Client: My target is a phage gp6-like head-tail connector protein from Rhodospirillales: MAGLERILAPTVEPLSLAEARLHLRLDDTAEDGLVAALIVAARQLAERHLGRALITQGFRLWLDAWPAGRRALDLPRPPLAAVEAVTTYDEDGLATVLEPGRYLADLVATPGRLVLRAGSAPPVGSRAANAIAVDYTAGYGPAGTDVPEPVRRGMALLLGHLFESREAGAGGGARPLPLGVEALWSPYRVVRL

The starting design is a 63-residue minibinder: DVAVRRVAEPVQERVDALRRLKAAGDDSRAGRLEIARLEHDIPLLTRILGRFERMARERAERQ

Structure prediction before any mutation:
């Protein structure tokens, strides 16, 4: 089982406060604190439901070992933007950075992949757990408008629902999505086995 | 926009932590490994932030 750590959070949300105010028909900034919290809730739900990163952000994927017999590794939270580094750790926790020429990033697949080049040995760490770290970036881009419009629109619809209910916990990850939101998001959902 | 300032905070937190560890003079094994980890992470995160800034500029130029 691999662990996923966010090492660099996105600095914007897929919807701005101004866009959210417009959608909610708010004339001033009196509700900005609530609206900002609901934007975060809607984005977190979208990312969880879709299995994606929306605004480009940085991740570290921890592996105990490279999967036996495999030449490629799926990287969670597509779309993959870049593989930044592959690092192995010894039993003392000392890091060794793998030469970038030993692998390539497959940005076409969903999820994106880290692929070993022909002839390159798989990375090997010498500790029992978390011996390999893959640092990568994923997301649609640095700005909210880089996120696909159906995903952004589903967030706006969800925001409206949450705002009308005025309940802080309404955006919990296990709750059913409104039908309009699910229809907009369904094409973007990453299939899981 | 307002969130741009926040992009650098995680790197600055690590830079500050590294400075504190070096100033404390902790030469224990744990201290040396934490310094090494921070020295590994800081250039990595700095490179990623530079790429984010480049992506944002390129996007703005297309508009």
């Amino acid at each position: 089982m691999a662990g996923l750590e966010r090492i660099l959070a996105p600095t914007v949300e897929p919807l701005s406060l101004a866009e959210a105010r417009l959608h909610l028909r708010l004339d001033d900034t009196a509700e900005d604190g609530l609206v900002a919290a609901l934007i975060v809730a809607a984005r977190q739900l979208a990312e969880r439901h879709l299995g994606r990163a929306l605004i480009t952000q940085g991740f570290r994927l921890w592996l105990d070992a490279w999967p036996a017999g495999r030449r490629a590794l799926d990287l969670p939270r597509p779309p993959l933007a870049a593989v930044e580094a592959v690092t192995t750790y010894d039993e003392d926790g000392l890091a060794t950075v793998l030469e970038p020429g030993r692998y390539l990033a497959d940005l076409v697949a969903t999820p994106g992949r880290l692929v070993l080049r022909a002839g390159s040995a798989p990375p090997v760490g010498s500790r029992a757990a978390n011996a390999i770290a893959v640092d990568y970036t994923a997301g649609y881009g640095p700005a909210g408008t880089d996120v696909p419009e159906p995903v952004r629109r589903g967030m706006a619809l969800l925001l409206g629902h949450l705002f009308e209910s005025r309940e802080a916990g309404a955006g919990g990850g296990a709750r059913p999505l409104p039908l309009g939101v699910e229809a907009l998001w369904s094409p973007y959902r990453v299939v899981r086995l | 926009d307002v969130a741009v300032r926040r992009v650098a905070e995680p790197v600055q937190e690590r830079v500050d932590a590294l400075r504190r560890l070096k100033a404390a003079g902790d030469d224990s094994r744990a201290g040396r490994l934490e310094i090494a980890r921070l020295e590994h992470d800081i250039p990595l995160l700095t490179r990623i932030l530079g790429r984010f800034e480049r992506m944002a500029r390129e996007r703005a130029e297309r508009q």

How does it sit on the target?

Consultant: All structures and binding outcomes here are computed, not measured. The binder lies mainly along its second helix. Its L45, I48, L49 and F52 cover a patch around the target's I7, L8 and T137, while its D41 pairs with target R60, its R47 and R51 with target E84, and its R59 with target D146. The first helix adds contacts with the target's L8 and T11.

Client: For the first step, does the L33Y variant outperform the starting design?

Consultant: No, they are predicted to perform alike. L33, in the second helix, rests against the target's D92. Tyrosine keeps that contact and adds a hydrogen bond to it, and the pose shifts, but no net benefit follows.

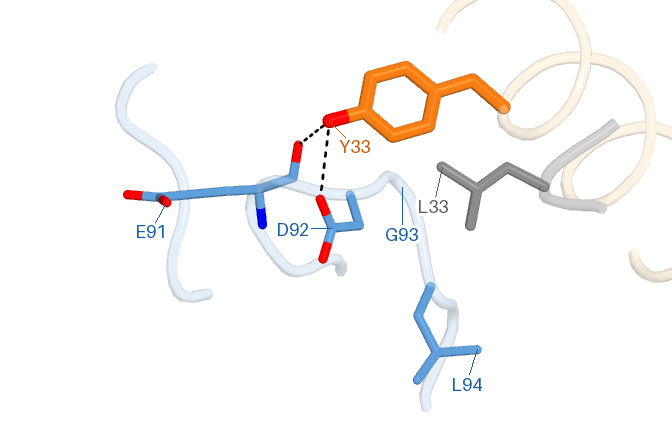
L33Y near target E91, D92, G93 and L94, with the old side chain gray, the new one orange and target residues blue. Throughout, dashed lines are the polar contacts of just the one model drawn; the text counts only contacts that most of the models share.

Client: Does L33A bind more tightly than the starting design?

Consultant: No, about as tightly in the model. Alanine only grazes the target's D92 and G93, while binder L45 picks up target L8. With larger and smaller side chains both tolerated, position 33 seems to contribute little.

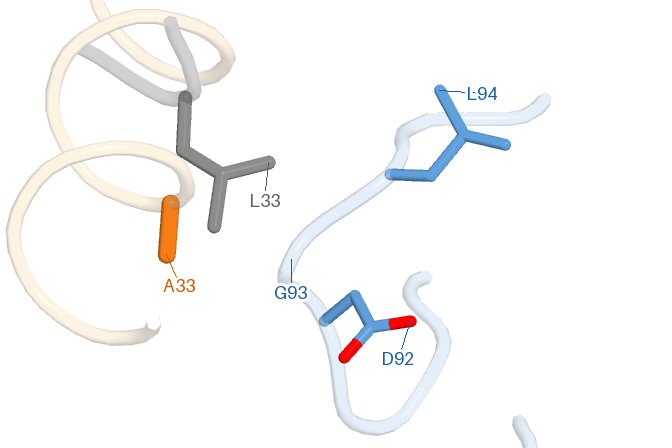
L33A beside target D92, G93 and L94.

Client: Is the binder improved by V7L?

Consultant: It appears not; predicted binding hardly changes. V7, in the first helix, sits against target T11, whereas leucine just brushes the target's L8, A9 and T11. Binder R6 takes up the T11 contact, and binder L49 and F52 lose some packing.

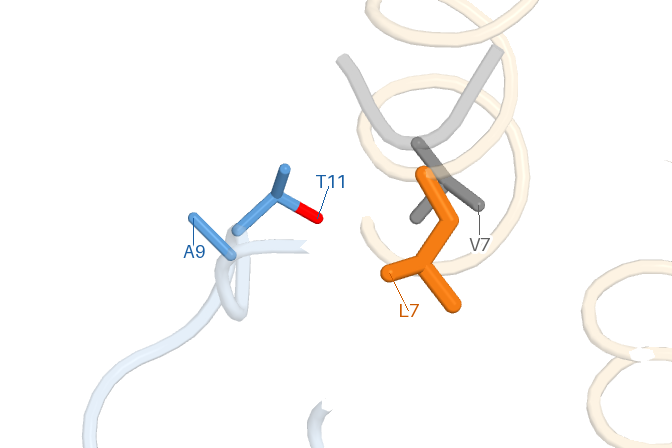
V7L beside target A9 and T11.

Client: Is it true that D41F would leave binding unaffected?

Consultant: No, predicted binding would drop sharply. D41, midway along the second helix, forms a salt bridge with the target's R60. With phenylalanine, the binder cannot be placed reliably. The likely cause is trading a complementary charge for a bulky, neutral ring.

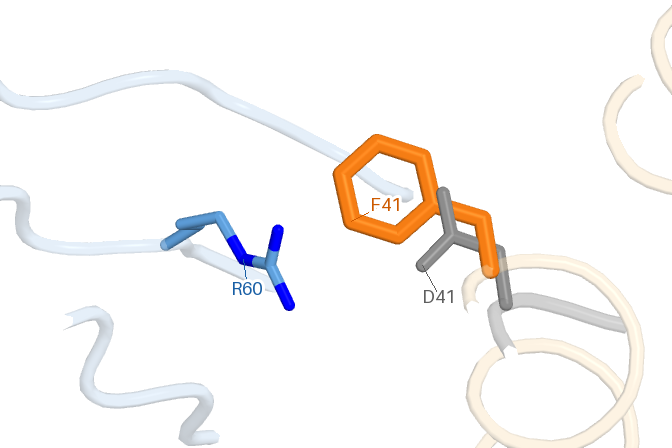
D41F with target R60.

Client: Would I48Y be a gain or a loss?

Consultant: A large predicted loss. I48 nestles among the target's L8, E84 and T137, and the tyrosine variant has no dependable binding arrangement. A space that suits a branched aliphatic side chain may be too tight for a long ring with a polar tip.

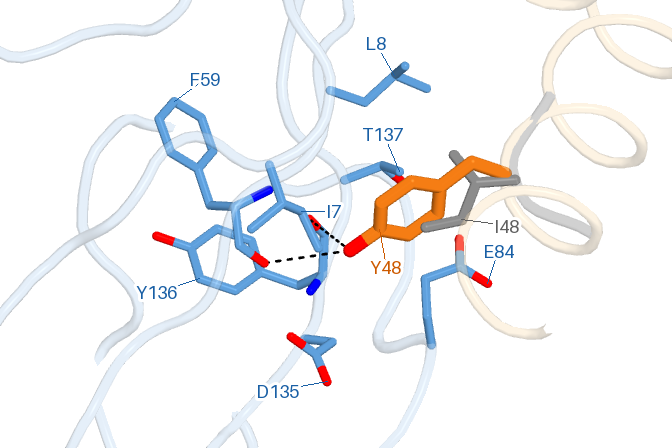
I48Y among target I7, L8, F59, E84, D135, Y136 and T137.

Client: Does R59L outperform the starting design?

Consultant: No, it is predicted to underperform badly. Near the end of the second helix, R59 lies against the target's A143, hydrogen-bonds to its T145 and forms a salt bridge with its D146. Leucine can make neither polar interaction, which may be why no convincing complex emerges.

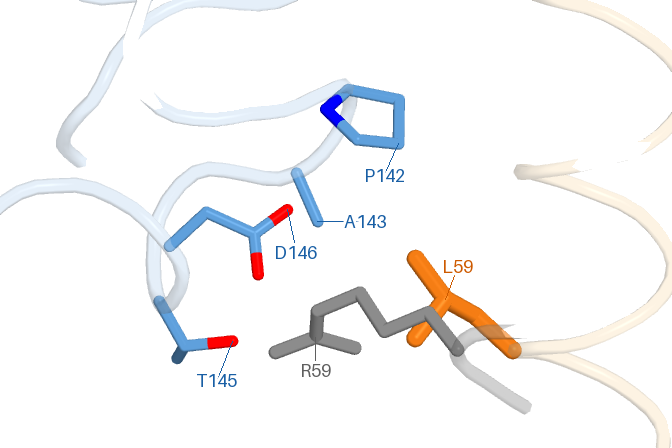
R59L, with the variant laid onto the earlier design's pose, beside target P142, A143, T145 and D146.

Client: Does D1L make it bind more tightly?

Consultant: No, it is expected to bind about as tightly. Neither residue at the binder's N-terminus keeps steady contact with the target. Binder R59 loses its packing against target D146, at no evident cost. The starting design is still the current lead.

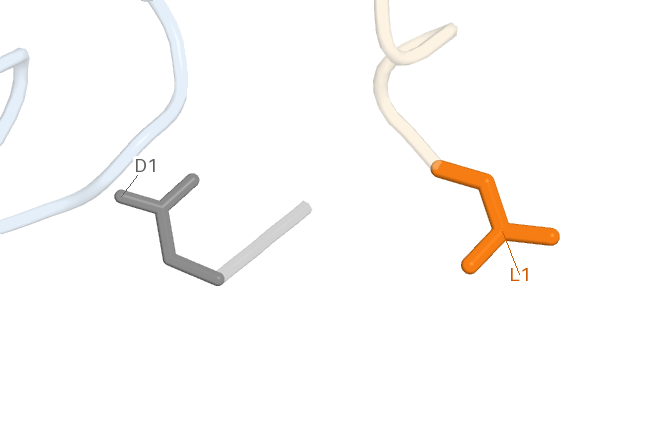
D1L, with the old binder laid onto the new pose and no target residue close enough to draw.

Client: Is the binder improved by H40Q?

Consultant: It appears not; predicted binding worsens. H40, in the second helix, leans on the target's T87, and glutamine instead hydrogen-bonds to its T87 and Y89. Elsewhere, binder L45 gains packing on target L8, and binder R59 loses packing on target D146. Surface hydrogen bonds compete with water, so they may not repay the packing lost at position 40.

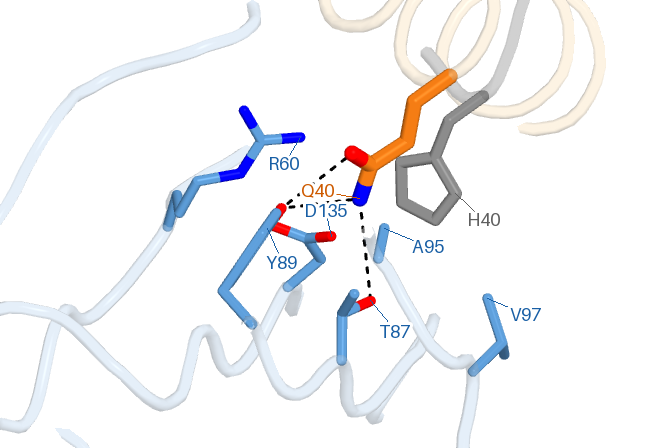
H40Q among target R60, T87, Y89, A95, V97 and D135.

Client: Would L44F leave binding unaffected?

Consultant: No, predicted binding would rise. L44, in the middle of the second helix, contacts the target's D135. Phenylalanine keeps that and also reaches the target's I7, G58, F59, E84 and Y136, suggesting that it fills a hollow leucine leaves partly empty.

The pose shifts too. Binder R6 now packs against target T11 and hydrogen-bonds to its backbone. Target L8 gains binder V7 but loses L49 and F52, and binder I48 leaves target E84. The L44F variant becomes the current lead.

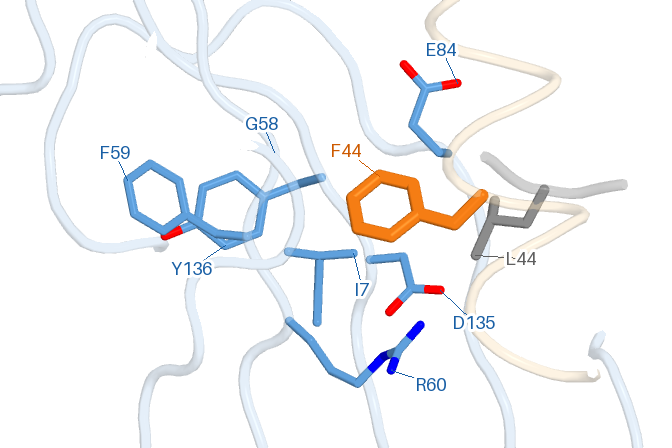
L44F among target I7, G58, F59, R60, E84, D135 and Y136.

Client: On that lead, would E34R be a gain or a loss?

Consultant: A predicted loss. Neither side chain at this second-helix position holds a steady target contact, although binder D41 gains one with target I7. The contacts do not explain the result.

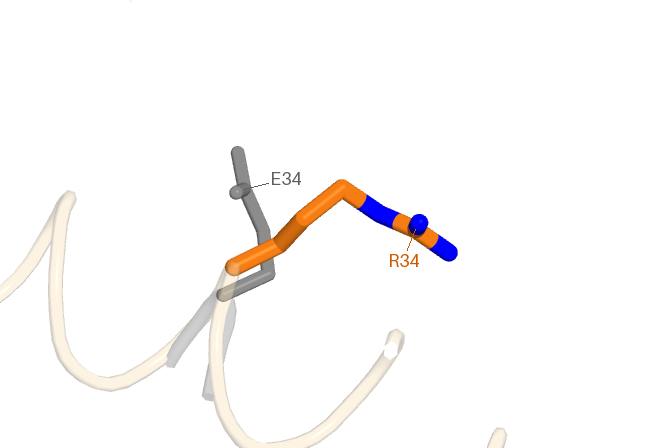
E34R, with no target residue close enough to draw.

Client: Does V2H outperform the current lead?

Consultant: No, it underperforms in the prediction. V2, at the start of the first helix, lightly touches the target's V12, and histidine makes no lasting contact. Losing that small hydrophobic touch may matter, though it is thin evidence.

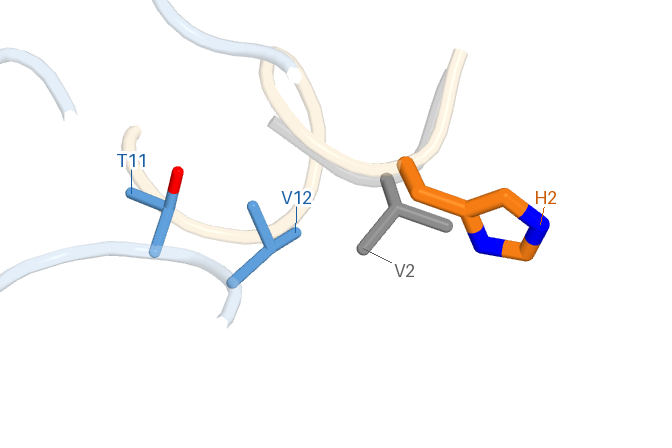
V2H near target T11 and V12.

Client: Does F52L bind more tightly than the current lead?

Consultant: No, it is predicted to bind far less tightly. In the lead, F52 on the second helix lies against the target's T56 and P142; with leucine, the binder's placement becomes uncertain. Aromatic rings pack well against proline, and leucine probably lacks the reach and flat face to substitute.

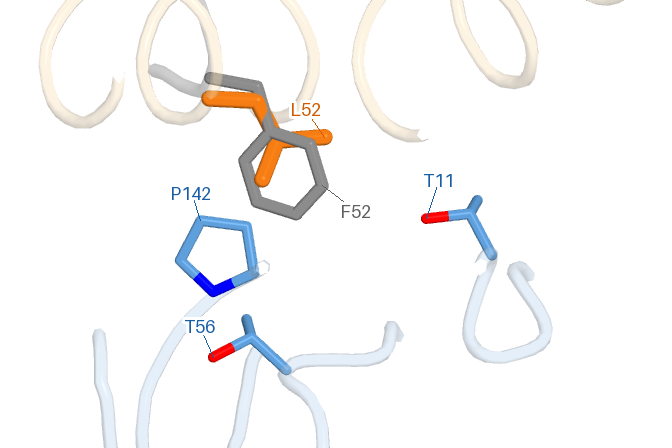
F52L near target T11, T56 and P142.

Client: Is the binder improved by F44Y?

Consultant: It appears not; computed binding worsens greatly. Tyrosine keeps most of phenylalanine's contacts, loses the packing on target Y136, and hydrogen-bonds to the backbone of target F59 and Y136. Burying a hydroxyl means stripping away its water and making room for it, and the new bonds may not cover that cost.

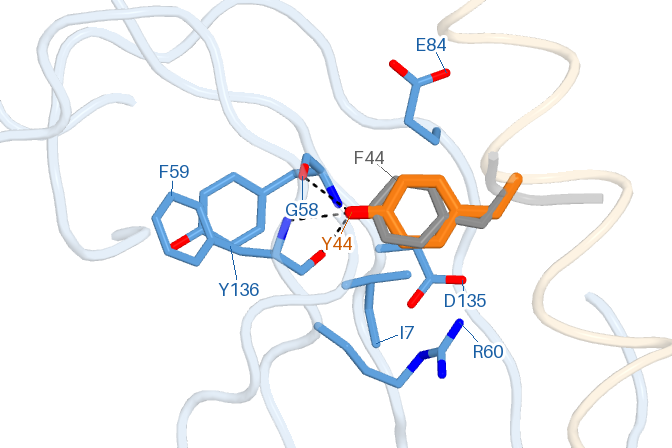
F44Y among target I7, G58, F59, R60, E84, D135 and Y136.

Client: Is it true that D41P would leave binding unaffected?

Consultant: No, binding is expected to fall steeply, and no trustworthy pose is found. Proline removes the salt bridge to target R60 and may also distort the helix. Since phenylalanine fares similarly here, the missing negative charge is the simplest shared explanation.

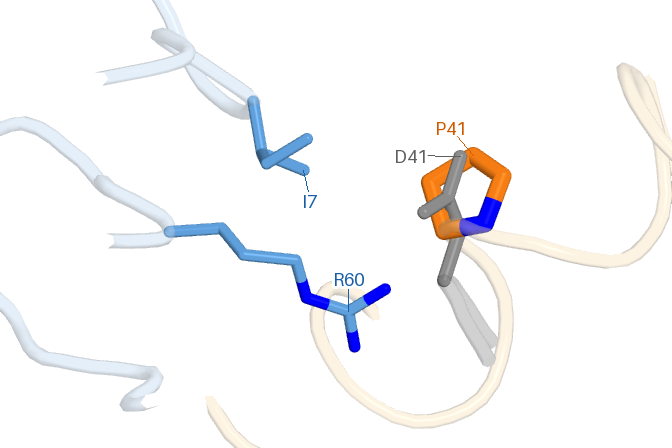
D41P near target I7 and R60.

Client: Would H40R be a gain or a loss?

Consultant: A predicted gain. In the current lead, H40 hydrogen-bonds to the target's R60, Y89 and D135 and packs against its R60, T87 and Y89. Arginine lies against target R60, W62 and Y89, with a backbone hydrogen bond to R60, and binder D41 gains contact with target I7.

This brings two positive charges close together, but arginine's flat tip suits aromatic neighbors, and that packing plausibly outweighs the repulsion. The glutamine step also hints that packing matters here, although it starts from a design without F44. H40R is carried forward.

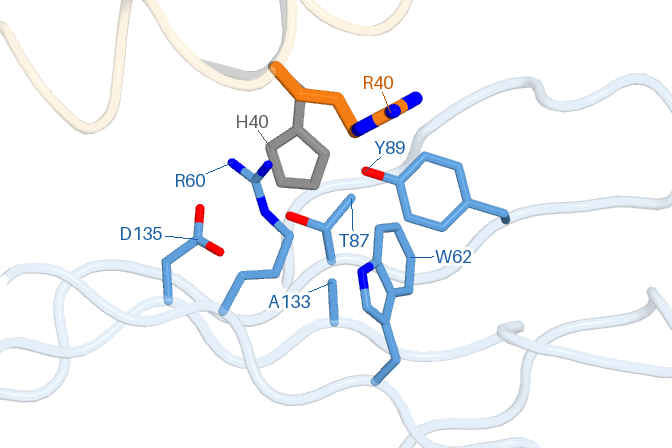
H40R among target R60, W62, T87, Y89, A133 and D135.

Client: Which design is best overall?

Consultant: L44F+H40R, which is predicted to bind far better than the start and has a confidently modelled interface. Its sequence is: DVAVRRVAEPVQERVDALRRLKAAGDDSRAGRLEIARLERDIPFLTRILGRFERMARERAERQ

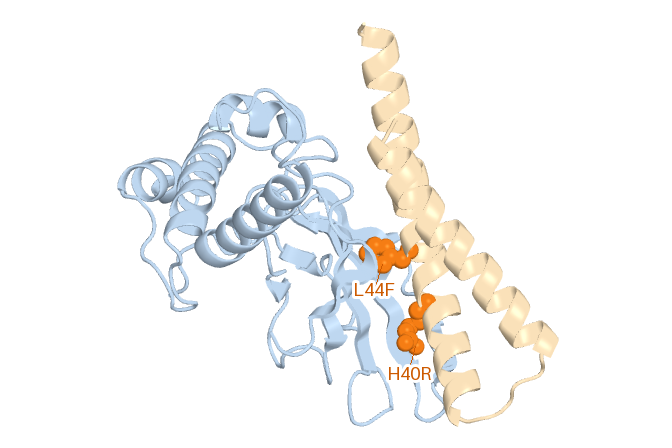
The whole final complex, with the target pale blue, the binder pale orange and the L44F+H40R side chains as orange spheres.

Client: So what does this target want from a binder?

Consultant: The predictions favor a helix with a hydrophobic center and charged anchors on either side. At binder position 44 they favor phenylalanine, lying among the target's I7, G58, F59 and Y136. They also favor isoleucine at 48 against target L8 and T137, phenylalanine at 52 against target T56 and P142, and arginine at 40 against target W62 and Y89. The anchors are aspartate at 41 for target R60 and arginine at 59 for target D146. Binder R37 and R51 also pair with target E5 and E84, though no mutation tests them.

The predictions argue against removing either anchor, putting tyrosine at 44 or 48, shrinking 52 to leucine or using glutamine at 40. Binder positions 1, 7 and 33 tolerate the mutations tried, but V2H and E34R warn that peripheral changes can still cost. At this site, well-fitted packing appears to do more for predicted binding than extra hydrogen bonds.